The target was S-adenosyl-L-homocysteine hydrolase from Sphingorhabdus.

Target sequence: MKKSTGGFAALAIAFSLVATPAQACWTNVEQDAARIANMNQMLMVSALRCRFGQHNFLDNYNRFIRNNNDVLSSQHHIIEGHYAKTAGHKAAFAELDKFMIGLSNYYGGGHGNPDCSKLEKLSHHLSKGRHDVESLAVLADEQVGVPRQAAQACSVNIAARR

Starting nanobody (each chain numbered sequentially): EVQLLESGGGEVQPGGSLRLSCAASGFTISDYYMSWYRQAPGKQREWVSTIFRGGGPIYAESVKGRFTISRDNAKNTLYLQMSSLRAEDTAVYYCAKSKGGFFFNPSGDLLYWGQGTLVTVKP

Predicted structure:
């Protein structure tokens, strides 16, 4: 009678915790901030391009920025906050830089470049006083939409813009 | 009080190189968009380059591939490395700090300016 050594190999059940990408998704508020940033970068790049033609709107753009500095800065902080949540505070500046440089290169490369006469009219409208976030977000959605970098929404309910 | 002190300008031959420095005080440069501008005699001030808060750069088309913006956060100093200099690069070069926000703005009312440093590229 030989005793068999009972070695139960305990099968460690590894829970495959697939980290959900919910932290990488964009809330409705964050997508509105991204829309506004997208429109602003399009206008900035286009103002530099269009200044050499008969639809130079650089002064309109400068008035828009001057009159809306606080609103635009608040939207910038929302995007920074998204990256702070998804990448941490230290990496957030680098991710925000990639976001903004990506937009600048997109419009500087000729993609989605609107006609300078249309942008002169748009920037003239924007140059008149201070606009609230909702008004800017609606206009930005009409003009440029949500940028590719912020396209992954957290919610399936896309009707709650207002 | 915000102070910006440019240095490193001078005379240089075509094809030569210079490194401009901007020593900043009264604020932390990595918290703001920092830029270089230039003004040639009889011309309006023109944007040259911007470094974003995370250290990412953008350049005017006229200097792309020839100029490099950088910073040293420990020294609180902005740099512009200029190479392949041409006669049209002759100008007073200005360091500029944004007042804040999410944008580049060529208007002076959203920027603090240094005194400038002269770069002369002799023909």
């Amino acid at each position: 009678m030989k005793k068999s050594t009972g070695g139960f190999a305990a099968l460690a059940i590894a829970f495959s915790l697939v980290a959900t990408p919910a932290q990488a998704c964009w809330t409705n508020v964050e997508q509105d901030a991204a829309r506004i940033a997208n429109m602003n970068q399009m206008l900035m790049v286009s103002a530099l391009r269009c200044r050499f033609g008969q639809h130079n709107f650089l002064d309109n753009y400068n008035r828009f920025i001057r009159n809306n500095n606080d609103v635009l800065s608040s939207q910038h902080h929302i995007i920074e906050g998204h990256y702070a949540k998804t990448a941490g505070h230290k990496a957030a500046f680098a991710e925000l830089d990639k976001f903004m440089i990506g937009l600048s290169n997109y419009y500087g490369g000729g993609h989605g470049n609107p006609d300078c006469s249309k942008l002169e009219k748009l920037s003239h409208h924007l140059s008149k006083g201070r606009h609230d976030v909702e008004s800017l977000a609606v206009l930005a959605d009409e003009q440029v939409g949500v940028p590719r970098q912020a396209a992954q929404a957290c919610s399936v309910n896309i009707a709650a813009r207002r | 009080e915000v102070q910006l002190l440019e240095s490193g300008g001078g005379e240089v031959q075509p094809g030569g190189s210079l490194r401009l420095s901007c020593a900043a005080s009264g604020f932390t440069i990595s918290d703001y968009y920092m830029s270089w501008y230039r003004q040639a005699p009889g011309k309006q001030r023109e944007w040259v380059s911007t470094i974003f808060r995370g250290g990412g750069p953008i350049y005017a088309e006229s200097v792309k591939g020839r100029f490099t913006i950088s910073r040293d956060n420990a020294k609180n100093t902005l740099y512009l490395q200029m190479s392949s200099l041409r006669a049209e690069d002759t100008a007073v070069y200005y360091c500029a700090k944004s007042k804040g926000g999410f944008f580049f703005n060529p208007s002076g009312d959203l920027l603090y300016w240094g005194q400038g440093t002269l770069v002369t590229v002799k023909p």

All structures and binding outcomes below were predicted, with no experimental measurement behind them.

## Variant 1: F103E

The F103E variant's predicted grip on the target was looser than that of the starting design, which remained the template. In CDR3, F103 had rested against target L72, whereas the variant could not be placed reliably. A charged carboxylate was probably a poor partner for that hydrophobic side chain.

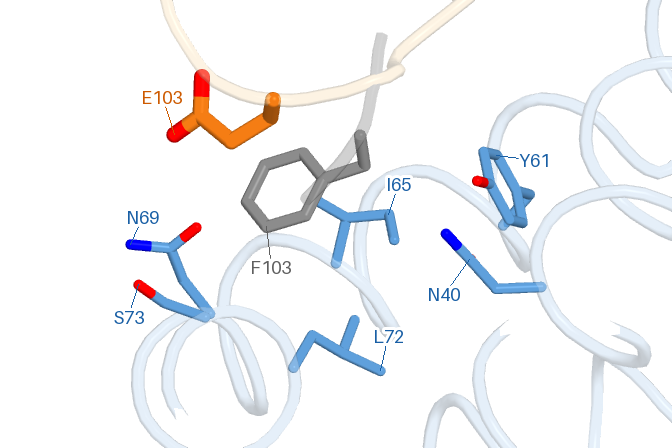
F103E near target I65, N69 and L72, with the old side chain in gray, the new one in orange and target residues in blue. Each close-up shows one of several predicted models, with close polar atoms joined by dashes; the discussion ignores those that don't recur across predictions.

## Variant 2: F52I and R53Y

F52I and R53Y were assessed together, and the computed verdict was a loss. In the template's CDR2, F52 lay against target D97 and M100, while R53 formed a salt bridge with target E80 and leaned on F93. The variant gave no dependable binding geometry. Tyrosine could not have kept the charge pair, but the effects of the two mutations were not separated, and neither was retained.

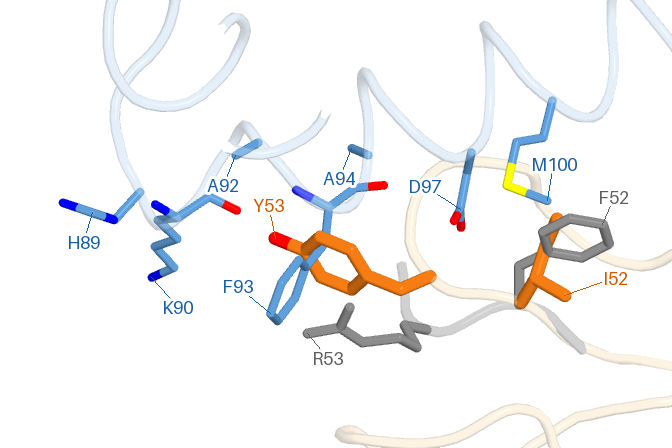
F52I and R53Y overlaid on the template's pose, near target F93, D97 and M100.

## Variant 3: I58V

I58V was likely a setback for predicted binding and was dropped. I58 in CDR2 had only grazed target I101, and the variant's placement was uncertain. The shorter valine may have lacked the necessary reach, although so slight a contact did not fully explain the result.

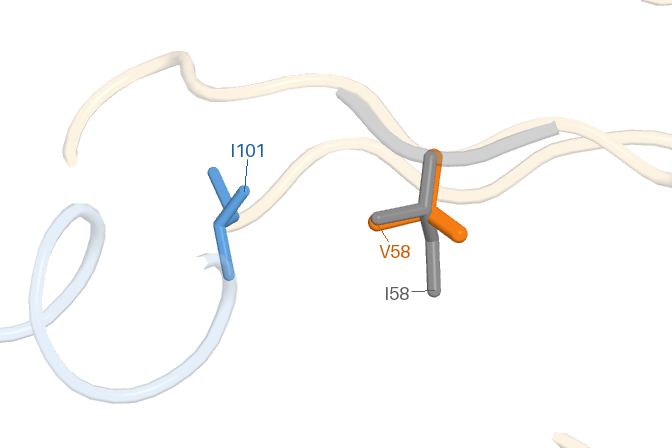
I58V overlaid on the template's pose, beside target I101.

## Variant 4: G54K

With G54K in place, predicted binding fell, and the template kept its glycine. The backbone of G54 had hydrogen-bonded to target D97, as had those of its CDR2 neighbours G55 and G56. No reliable complex emerged with lysine. Glycine permits backbone angles that other residues disfavor, so the mutation may have distorted or crowded this turn.

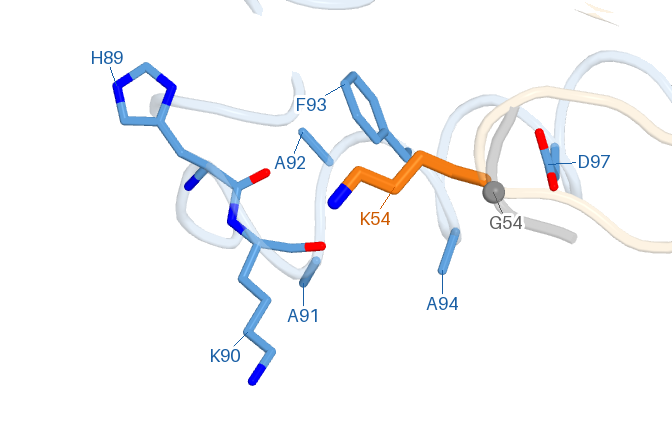
G54K overlaid on the template's pose, near target K90, F93, A94 and D97.

## Variant 5: I58Q

The model suggested that I58Q left affinity for the target about where it was. Glutamine exchanged the marginal contact with target I101 for a hydrogen bond to target S104. Taken with the valine result, this hinted that reach mattered more than hydrophobicity here. The template kept I58.

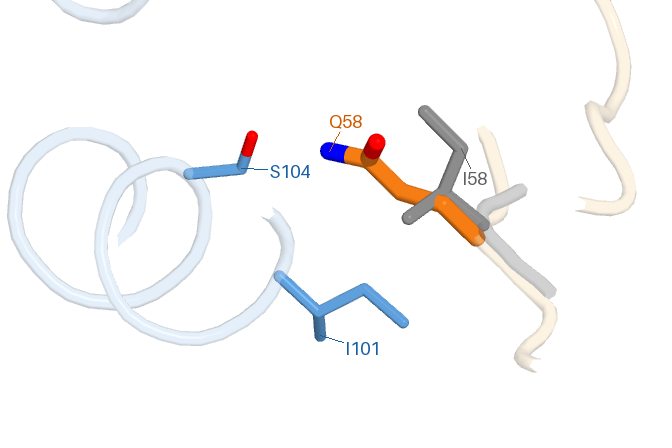
I58Q with target I101 and S104.

## Variant 6: Y33L

The Y33L variant was predicted to hold the target more loosely than the template did, and it was set aside. Y33 in CDR1 had made only glancing contact with target H76 and M100, and the leucine variant had no well-defined pose. Those light contacts offered little explanation, though the aromatic ring might have supported the neighbouring binding loops.

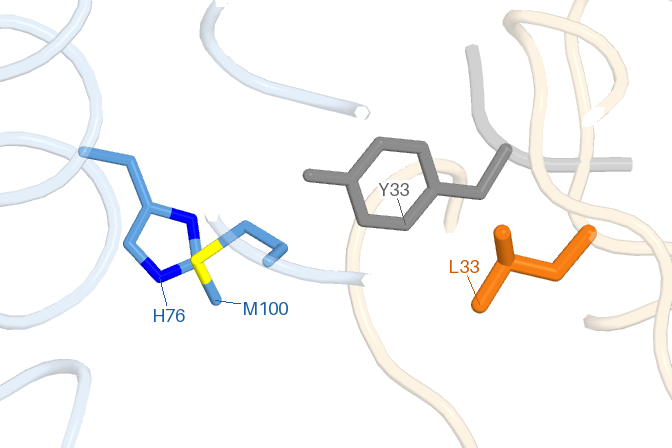
Y33L with target H76 and M100.

## Variant 7: F102S and S107K

For the CDR3 pair F102S and S107K, the computed verdict was a loss. F102 had pressed against target H76, while S107 had just brushed target N62. The variant could not be positioned with confidence. Removal of the aromatic ring, introduction of a long charged side chain, or both could have been responsible. The template was unchanged.

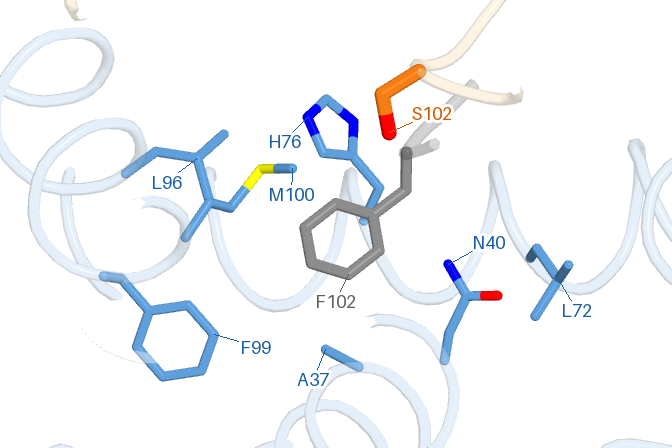
F102S overlaid on the template's pose, near target L72, H76, L96 and M100.

## Variant 8: G56S and S107F

G56S with S107F was likely a large improvement in predicted binding, and this variant became the template. S56 preserved the backbone hydrogen bond to target D97 and added a side-chain hydrogen bond and close packing with the same residue. Where S107 had scarcely reached target N62, F107 settled among A47, L48, L58 and Y61, a largely hydrophobic helical surface of the target well suited to an aromatic ring.

Elsewhere, binder W47 lost contact with target L48, binder F52 with target M100, and binder P106 with target L58. The new interactions apparently outweighed these losses, but this comparison alone could not divide the credit between the mutations.

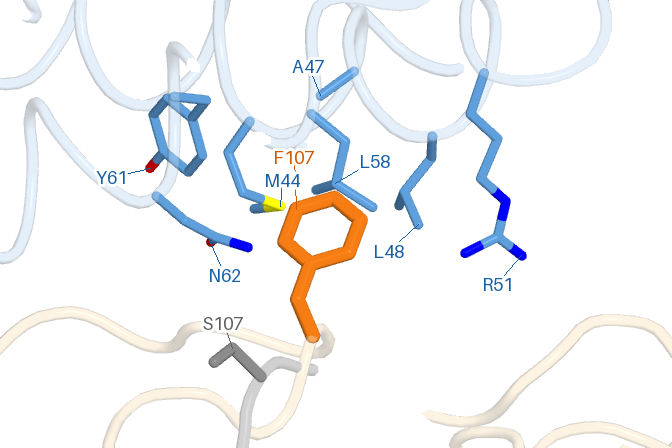
S107F, with the previous binder overlaid on the new pose, among target A47, L48, L58 and Y61.

## Variant 9: G100N

With G100N in place, predicted binding rose, and the mutation was carried forward. G100 in CDR3 had hardly contacted target N69, whereas asparagine hydrogen-bonded to both N69 and S73. These polar target residues lay about one helical turn apart, and an amide able to donate and accept hydrogen bonds plausibly suited them.

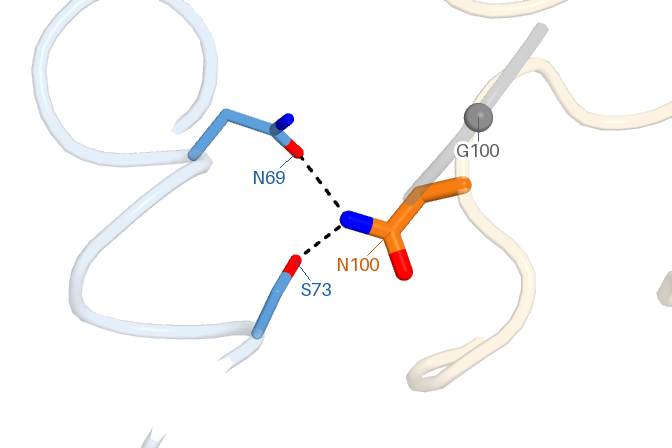
G100N with target N69 and S73.

## Variant 10: S56G

The model suggested that the reversion S56G left affinity lower than the template's, so S56 was retained. Glycine kept the backbone hydrogen bond to target D97 but gave up serine's additional bond and packing. A new contact between binder F103 and target N69 did not compensate. This variant isolated position 56 and indicated that serine made a contribution of its own, probably by offering its hydroxyl to the target carboxylate.

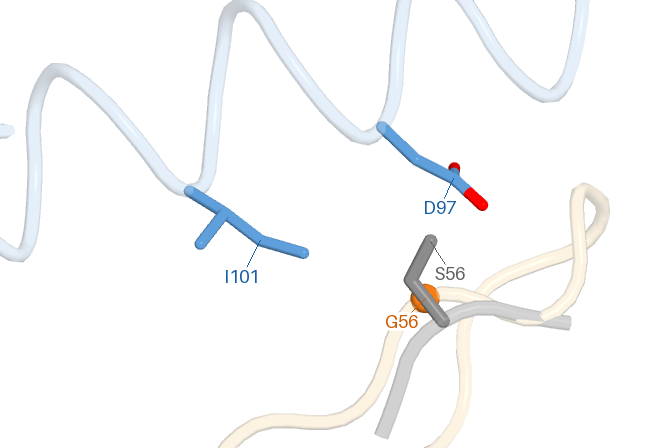
S56G with target D97 and I101.

## Variant 11: D109E

The D109E variant's predicted grip was far tighter than before, and it became the template. D109 in CDR3 had formed a salt bridge with target R66. Glutamate maintained that bridge and also lay along target N62, I65 and R66. In addition, binder P106 gained contact with target L48, and binder L110 with target R66. The extra methylene probably let the charges pair while the loop seated more closely against the helices.

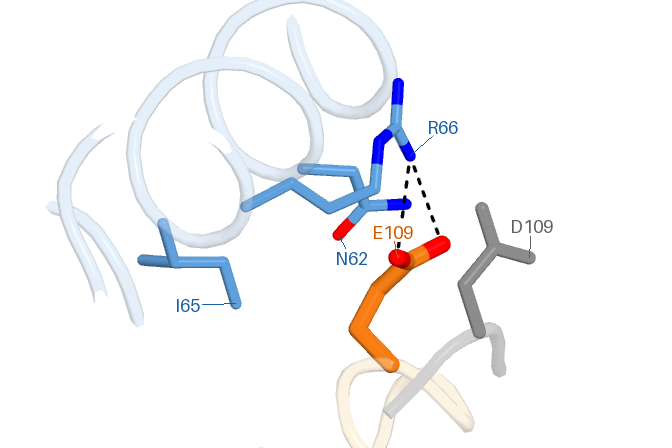
D109E with target N62, I65 and R66.

## Variant 12: P106K

P106K was assessed next, and the computed verdict was a large loss. P106 in CDR3 had sat against target M44 and L48, but no trustworthy pose was obtained with lysine. The mutation would have put a charge beside hydrophobic side chains and released proline's constraint on the loop, either of which could have been costly. The template kept P106.

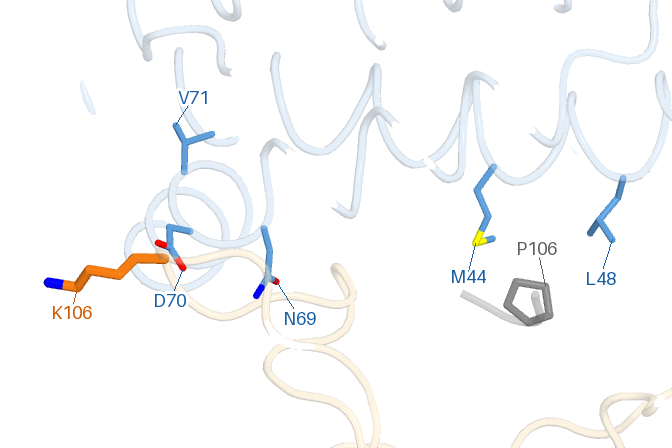
P106K overlaid on the template's pose, with target M44 and L48.

## Variant 13: F52L

F52L was likely a wash for predicted binding and was not adopted. Leucine contacted target D97 and I101 as phenylalanine had, although binder F103 lost contact with target S73 and binder F104 with target M44. An aromatic ring therefore seemed dispensable at position 52. The earlier isoleucine, tested only alongside R53Y, left open whether other aliphatic shapes would serve.

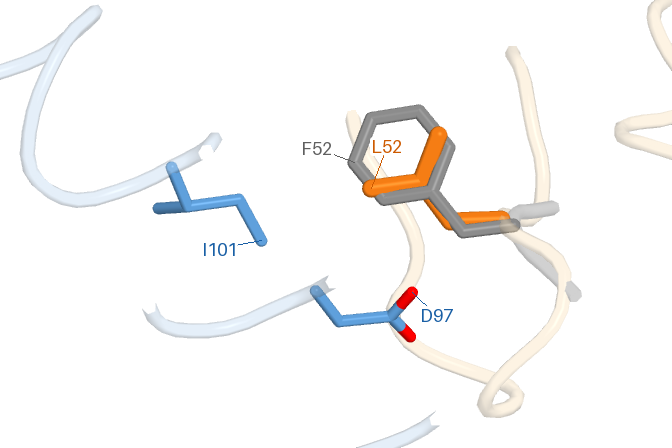
F52L with target D97 and I101.

## Variant 14: F103L

With F103L in place, predicted binding stayed roughly level, and the template was unchanged. F103 by then contacted target I65, N69, L72, S73 and H76, of which leucine retained only the hydrophobic I65 and L72. Binder N100 regained a hydrogen bond to target S73 that was absent from the current template, and binder F102 picked up target E80 and L96. These adjustments may have offset the smaller side chain.

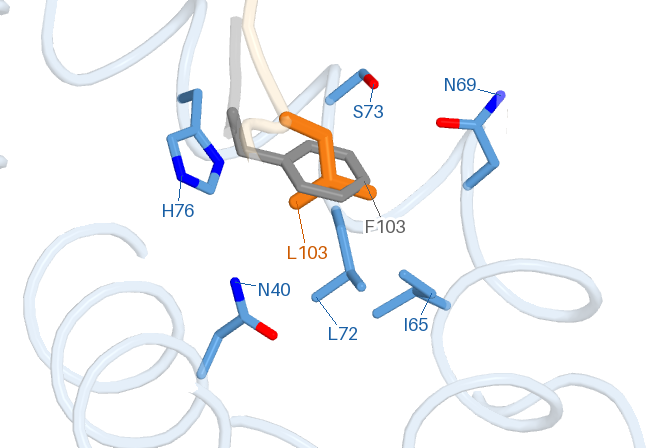
F103L with target I65, N69, L72, S73 and H76.

## Variant 15: F103M

The model suggested that F103M left affinity essentially where it was, and F103 stayed in the template. Methionine reached target I65, L72 and H76 but not N69 or S73, and binder N100 again hydrogen-bonded to target S73. Since leucine and methionine were tolerated, while glutamate had been unfavorable in the starting design, hydrophobic character appeared to matter more here than aromaticity.

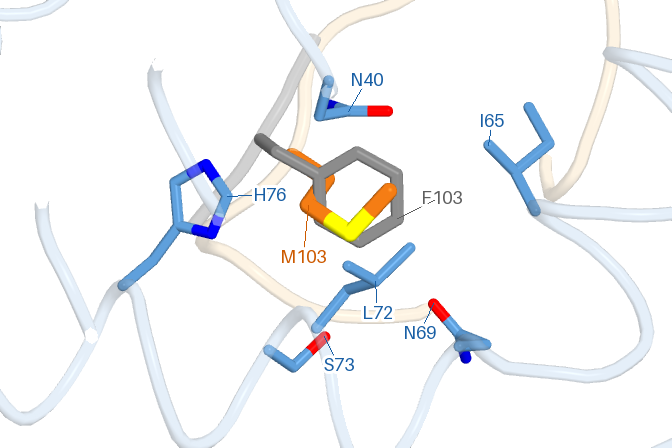
F103M with target I65, N69, L72, S73 and H76.

## Final design and target preferences

The best design overall was variant 11, which carried G56S, G100N, S107F and D109E. It was predicted to bind far better than the starting nanobody, and its interface was modelled with confidence.

Final sequence: EVQLLESGGGEVQPGGSLRLSCAASGFTISDYYMSWYRQAPGKQREWVSTIFRGGSPIYAESVKGRFTISRDNAKNTLYLQMSSLRAEDTAVYYCAKSKNGFFFNPFGELLYWGQGTLVTVKP

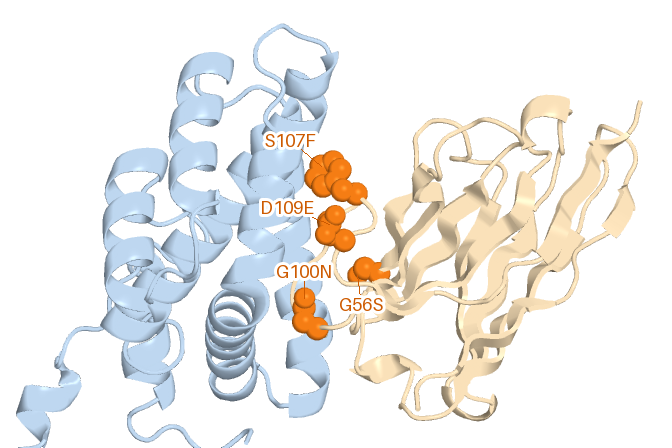
The final complex, with the target in pale blue, the binder in pale orange and the side chains that differ from the start as orange spheres.

The predictions favored a binder that engaged the target's helices through CDR2 and CDR3. In CDR3, they favored nonpolar side chains on nonpolar surfaces: P106 against target M44 and L48, F107 in the patch extending to target L58 and Y61, and phenylalanine, leucine or methionine at 103 against target I65 and L72. F107 was introduced only as part of a pair, so its individual value remained an inference. Nearby, the preferred polar residues were asparagine at 100, facing target N69, and glutamate over aspartate at 109, pairing with target R66.

In CDR2, the predictions favored a compact G54–G55–S56 turn hydrogen-bonded to target D97, with phenylalanine or leucine at 52 and isoleucine or glutamine at 58. They disfavored glutamate at binder position 103, lysine at 54 or 106, and the smaller side chains of Y33L and I58V. More tentatively, because each was replaced only in a double mutant, they supported keeping binder R53 opposite target E80 and binder F102 against target H76.